User: Which surface of glutaredoxin does this nanobody cover?

Target: MTLSCVLPHVCEALNNMAPVTIYTRDFCGYCARAKALLDMKGVDYAEYNATTTPEYRQEMIEKSGGTTFPQIFINGQHVGGCDDLHALERAGKLDAMLAG

Starting nanobody: DVQLVESGGGLVQPGGSLRLSCAASGFTLSDRLTGWFRQAPGKEREFIGAIRDSDDNPFYAVSEKGRFTISRDNSKNTLYLQMNSLRPEDTAVYYCAAREYYEEYEEDEIYWGQGTLVTVSS

The predicted pose of the binder on its target:
Amino acid sequence: MTLSCVLPHVCEALNNMAPVTIYTRDFCGYCARAKALLDMKGVDYAEYNATTTPEYRQEMIEKSGGTTFPQIFINGQHVGGCDDLHALERAGKLDAMLAG
Amino acid sequence: DVQLVESGGGLVQPGGSLRLSCAASGFTLSDRLTGWFRQAPGKEREFIGAIRDSDDNPFYAVSEKGRFTISRDNSKNTLYLQMNSLRPEDTAVYYCAAREYYEEYEEDEIYWGQGTLVTVSS
């Protein structure tokens, strides 16, 4: 949960979650499955929808090397797609990555 | 011979409710990702939400404000869109859609219905 802060340096101390971004497209079941896992973890991810903003598709390819959806980044590091995200969860590694 | 036929559109007053139906033939709804889109006059086609082939748990576009509910009746091979608290900006042609295959890649073909017009006006 984000908290509004009057003092910027205090806000930094109160944000315990690593930044998460996800590239998606409309009508994408794997995108929905990946977001559901992130939602279950309480992550406030930034979603870049390549259907509504086609430029995000090229950006995703340049950053991830992948052409399929979704592509997920945690703390700036590419972790892969939906199956890769779930593999991290099954291996017990996802919570630590999200904690930063 | 995949076909999707929407029905239930019409004129409704602001604040009203409407249920759209999408009858599928040539495939079983639970075997594919299926969902709803709309296109308002002068706008791009907009995703509303869908149901995955693996469960009955629908998901919705980020812009959806919780006034719409997607469901399906597998015994009738029919997908539904329940629309509540309708507003003039919901005026659009509503489309049912299905993926060609289970895969989520961009190159998967999408089958579209013909659309049903919903007009929200006094």

Reply: It covers the target's Arg25 to Cys28 loop and the start of the following helix, and reaches Arg57 on another helix. All structures and binding effects here come from computed models of the complex and assessments of their interfaces, not from measurement. Residues are numbered sequentially along each chain, without an antibody scheme.

User: What does Tyr105Met do in the binder's CDR3?

Reply: Predicted affinity is about the same, so the starting design remains the current lead. Tyrosine only grazes target Arg25, and methionine grazes Arg25 and Thr68. Binder Glu103 picks up contacts with target Cys28 and Gly29, without evident benefit.

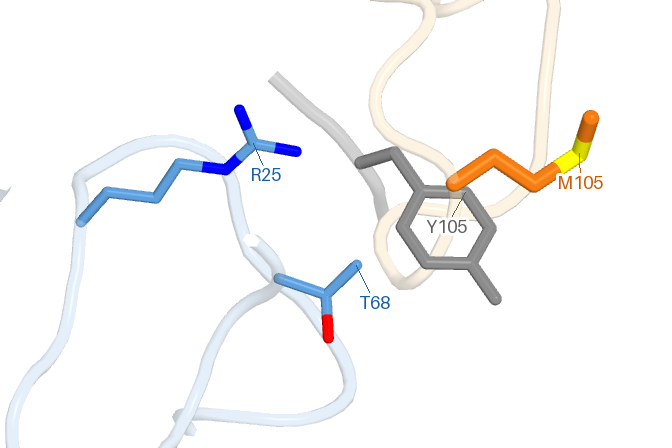
Tyr105Met near target Arg25 and Thr68, with the old side chain gray, the new one orange and target residues blue. Dashes in these pictures mark polar contacts in a single prediction; the discussion ignores those that don't recur across predictions.

User: And Arg99Glu, in the same loop?

Reply: That is a predicted loss. Arg99 lies against target Phe27 and hydrogen bonds to its backbone, despite the positive charge of target Arg25 nearby. Glutamate removes that repulsion and keeps the packing, but cannot donate the hydrogen bond, which suggests that the bond matters more.

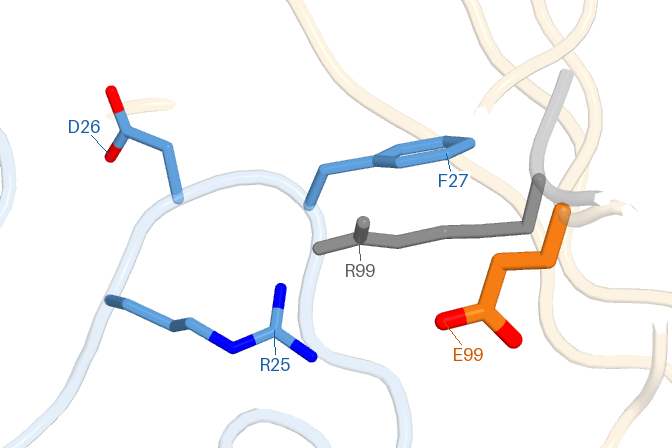
Arg99Glu with target Arg25, Asp26 and Phe27.

User: How does Phe59Ile/Ala98Phe fare?

Reply: Predicted affinity is much lower. Phe59 in CDR2 covers target Cys28, Gly29 and Ala32, while Ala98 in CDR3 hardly reaches Phe27. The variant has no reliable placement on the target. Losing one ring or accommodating the other could be responsible.

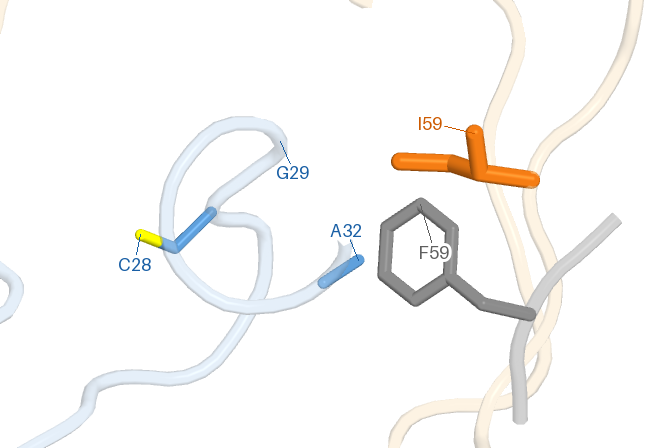
Phe59Ile beside target Cys28, Gly29 and Ala32.

User: What about Arg99Asn?

Reply: It is expected to hurt badly, and no dependable binding mode emerges. Asparagine can donate hydrogen bonds, but is probably too short to reach the backbone of target Phe27 as arginine does.

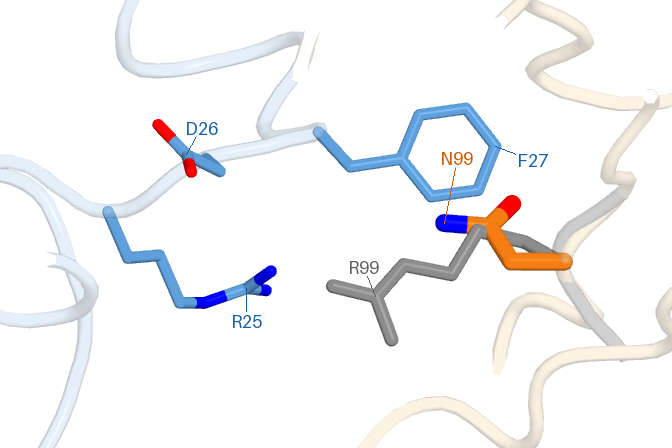
Arg99Asn laid onto the earlier pose, with target Arg25, Asp26 and Phe27.

User: What happens with Ala50Ile in CDR2?

Reply: A large predicted loss follows. Ala50 contacts target Phe27, as do binder Leu33, Phe37, Phe47, Ala97 and Ile110, which together make a hydrophobic pocket. A bigger, branched side chain may take space the ring needs, though the modelled complex is too uncertain to show this.

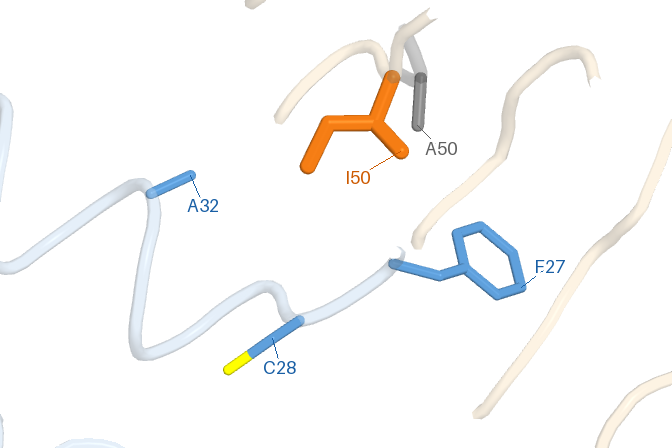
Ala50Ile with target Phe27, Cys28 and Ala32.

User: And Leu33Tyr/Arg99Val?

Reply: Predicted affinity falls sharply. Leu33 in CDR1 and Arg99 both touch target Phe27 in the current lead, whereas the variant finds no convincing fit. Tyrosine adds bulk and a polar group, and valine lacks a side-chain donor, so either could contribute.

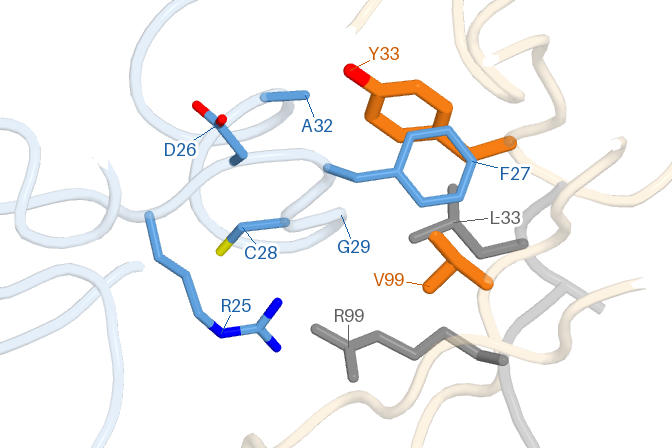
Leu33Tyr/Arg99Val with target Arg25 through Gly29 and Ala32.

User: What does Arg99Tyr do?

Reply: It brings a large predicted loss, with no trustworthy docking. An aromatic ring could in principle stack with target Phe27, but it apparently cannot stand in for arginine's flexible chain and hydrogen-bonding tip.

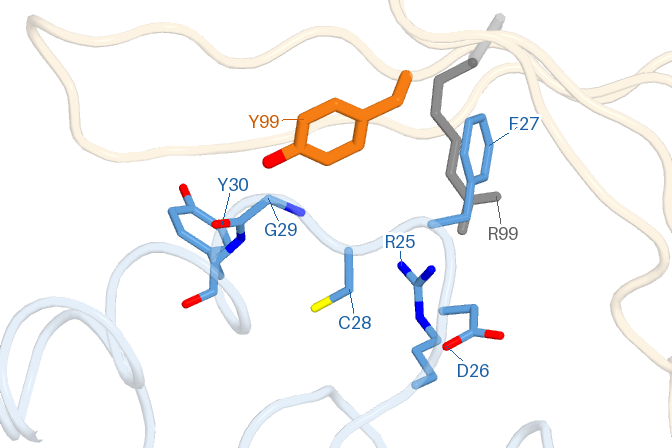
Arg99Tyr alongside target Arg25 through Tyr30.

User: And Arg99Trp?

Reply: Predicted affinity is far lower, and the binder's position becomes uncertain. Tryptophan has a donor, but its rigid, bulky ring may be unable to present it to the target Phe27 backbone.

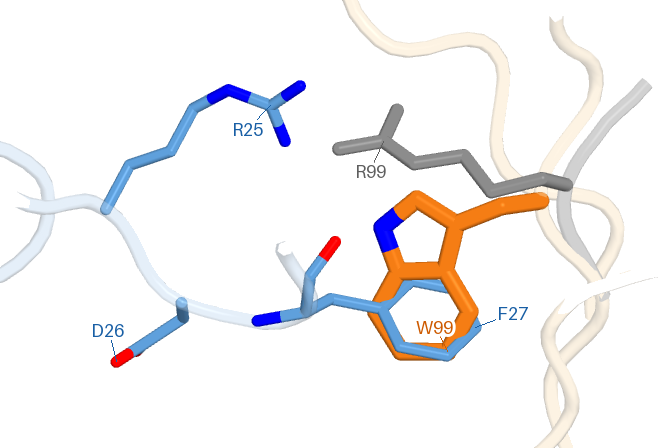
Arg99Trp laid onto the earlier pose, near target Arg25, Asp26 and Phe27.

User: How about Ala50Met/Glu104Trp?

Reply: The pair is expected to hurt greatly. In the current lead, Ala50 borders target Phe27, while Glu104 in CDR3 rests against target Tyr30 and uses its own backbone to hydrogen bond with Arg25. The new contacts cannot be read reliably. Crowding at position 50 would agree with Ala50Ile, but the tryptophan may also play a part.

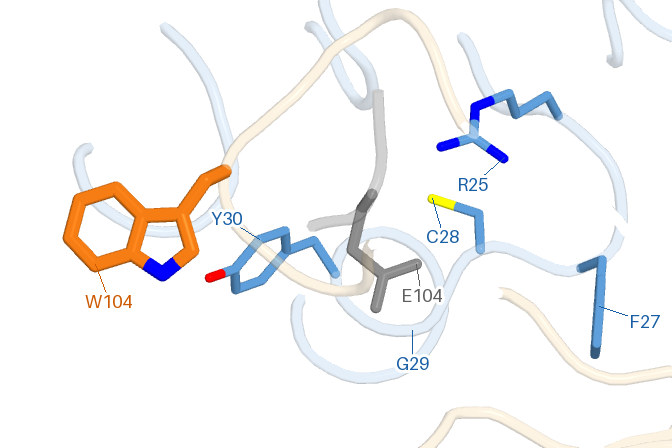
Glu104Trp laid onto the earlier pose, with target Arg25 and Phe27 through Tyr30.

User: What comes of Gly35Trp/Arg52Tyr?

Reply: The predicted loss is large. Gly35 in CDR1 just brushes target Phe27, and Arg52 in CDR2 lies against Gly29. Tryptophan in place of glycine could obstruct the pocket, but the variant gives no settled complex and neither replacement is tested alone.

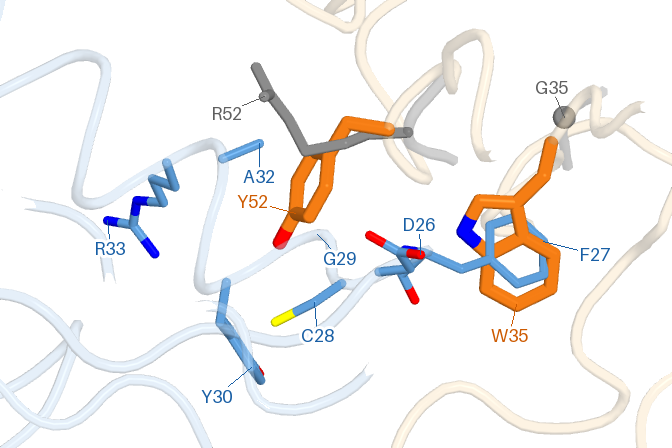
Gly35Trp/Arg52Tyr laid onto the earlier pose, with target residues including Phe27, Gly29 and Arg33.

User: What about Tyr101Glu in CDR3?

Reply: This is a predicted gain, and the variant becomes the current lead. Tyr101 makes no consistent contact with the target. Glutamate settles against target Gly29 and Tyr30 and hydrogen bonds to the Gly29 backbone. Amide groups in the first turn of a helix lack partners within it, so a carboxylate probably suits this spot well.

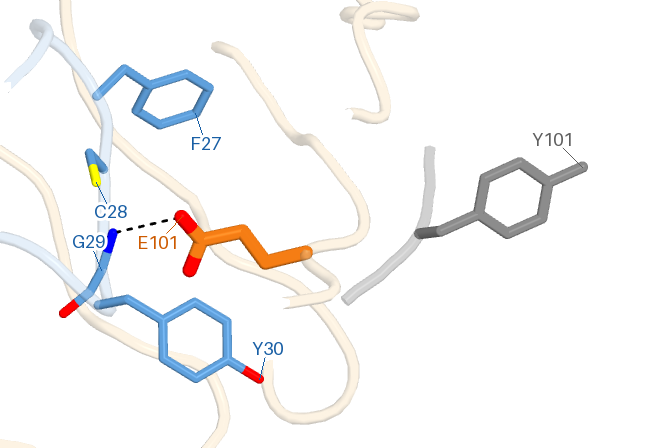
Tyr101Glu with target Phe27 through Tyr30, the old binder laid onto the new pose.

User: How does Ala98Phe/Ile110Gly compare with that?

Reply: Its predicted affinity is much lower. Ile110 in CDR3 presses against target Phe27, and glycine gives up that contact, while position 98 still only skims the ring. Binder Glu101 also loses its packing with target Tyr30. An opened pocket is a plausible cause, although Ala98Phe appears in an earlier losing pair and may share responsibility.

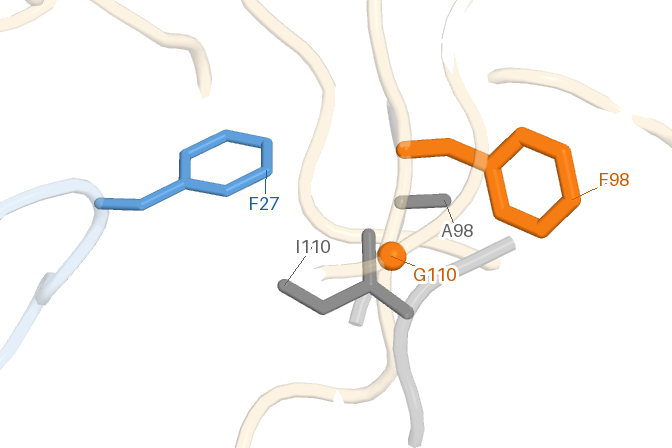
Ala98Phe/Ile110Gly with target Phe27.

User: And Arg99Glu/Glu103Tyr?

Reply: It is expected to hurt severely. In the current lead, Glu103 in CDR3 contacts target Tyr30, Cys82 and Asp83, hydrogen bonding to the backbones of the last two despite the negative charge of Asp83. Its own backbone bonds to target Thr68. The variant cannot be placed with confidence, but it probably disturbs this network as well as losing the bond from position 99 to target Phe27.

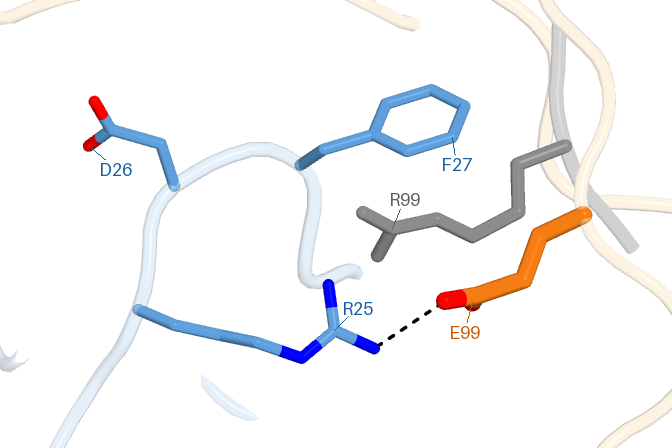
Arg99Glu near target Arg25, Asp26 and Phe27.

User: What does Thr34Met/Arg52Phe change?

Reply: Predicted affinity is essentially unchanged, so neither replacement is kept. Position 34 in CDR1 stays at the fringe of target Phe27. Phe52 lies against target Gly29 and Arg33 as arginine does, without the like charge beside Arg33. Binder Leu33 gains contact with target Gly29, and binder Glu106 a hydrogen bond to Thr67. The contacts do not explain why no gain results.

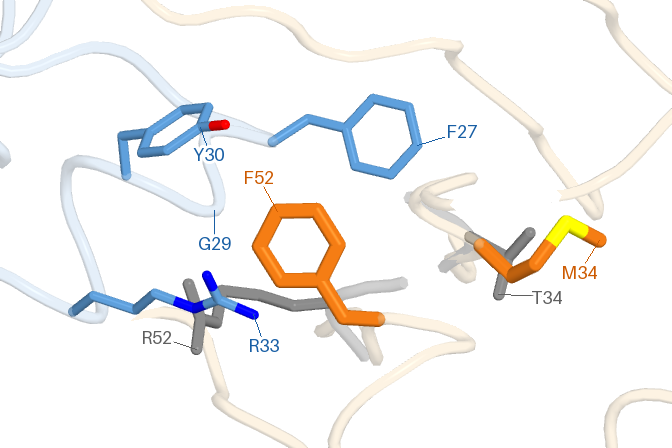
Thr34Met/Arg52Phe with target Phe27, Gly29, Tyr30 and Arg33.

User: How does Arg99Lys/Tyr105Val fare?

Reply: Predicted affinity is higher, and both replacements join the current lead. Lysine, also long and flexible with a donor at its tip, keeps the packing and backbone hydrogen bond with target Phe27, and remains near the like-charged Arg25. Val105 lightly touches target Arg25 and Thr68, where tyrosine grazes only Thr68.

Elsewhere, binder Glu103 gains contact with target Gly81, and binder Glu106 adds hydrogen bonds to Thr67 and, through its backbone, Arg25. CDR3 may therefore sit better as a whole, but the credit cannot be assigned to either replacement.

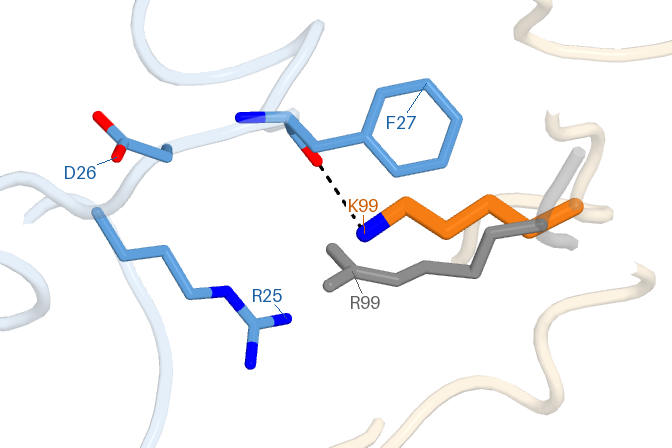
Arg99Lys beside target Arg25, Asp26 and Phe27.

User: And Glu106Pro/Glu107Asp in CDR3?

Reply: The pair is expected to make little difference, and the current lead stands. Proline keeps the backbone hydrogen bond to target Arg25 and touches Thr68, but gives up glutamate's contacts with Thr67 and its salt bridge to Arg57. Binder position 107, previously without a stable contact, takes over that bridge as aspartate, which may balance the losses.

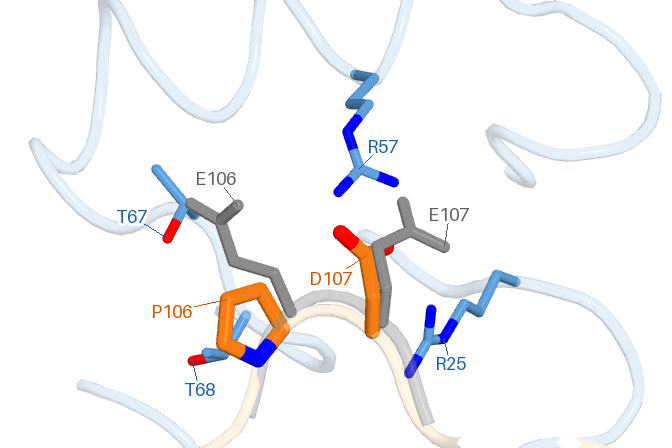
Glu106Pro/Glu107Asp with target Arg25, Arg57, Thr67 and Thr68.

User: Which design comes out best overall?

Reply: It is Arg99Lys/Tyr101Glu/Tyr105Val, which has a confidently modelled interface and a large predicted gain over the start.

Final nanobody: DVQLVESGGGLVQPGGSLRLSCAASGFTLSDRLTGWFRQAPGKEREFIGAIRDSDDNPFYAVSEKGRFTISRDNSKNTLYLQMNSLRPEDTAVYYCAAKEEYEEVEEDEIYWGQGTLVTVSS

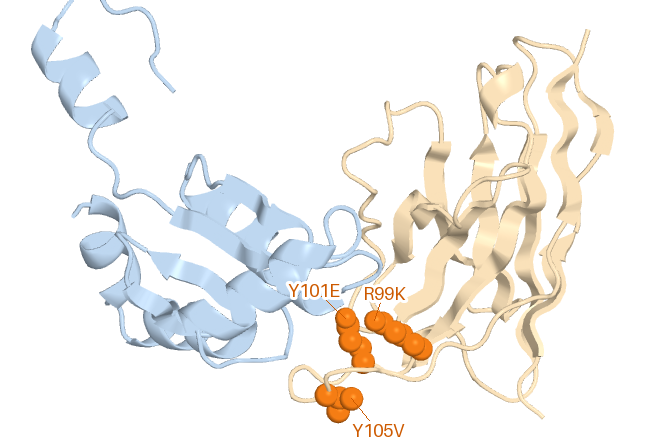
The final complex, with the target pale blue, the binder pale orange and the Arg99Lys/Tyr101Glu/Tyr105Val side chains as orange spheres.

User: What does this target want from a binder?

Reply: The predictions favor a close hydrophobic pocket for target Phe27, formed by binder Leu33, Ala50, Ala97, Ile110 and the framework residues Phe37 and Phe47, with Phe59 covering the adjoining surface. Position 99 appears to need a long, flexible donor, lysine or arginine, for the Phe27 backbone, even with a positive target residue nearby.

They also favor acidic CDR3 side chains that meet the target's backbone or arginines: binder Glu101 at Gly29, Glu103 at Cys82 and Asp83, Asp108 at Arg25, and either Glu106 or Asp107 at Arg57. Of these, only Glu101 has its benefit isolated by a single replacement. Binder position 105 is more permissive, accepting tyrosine, methionine or valine.

The predictions argue against enlarging binder Ala50 and against short, acidic or aromatic residues at 99. With less certainty, because the evidence comes from pairs, they also discourage adding bulk at 33, 35 or 98 and trimming Phe59 or Ile110.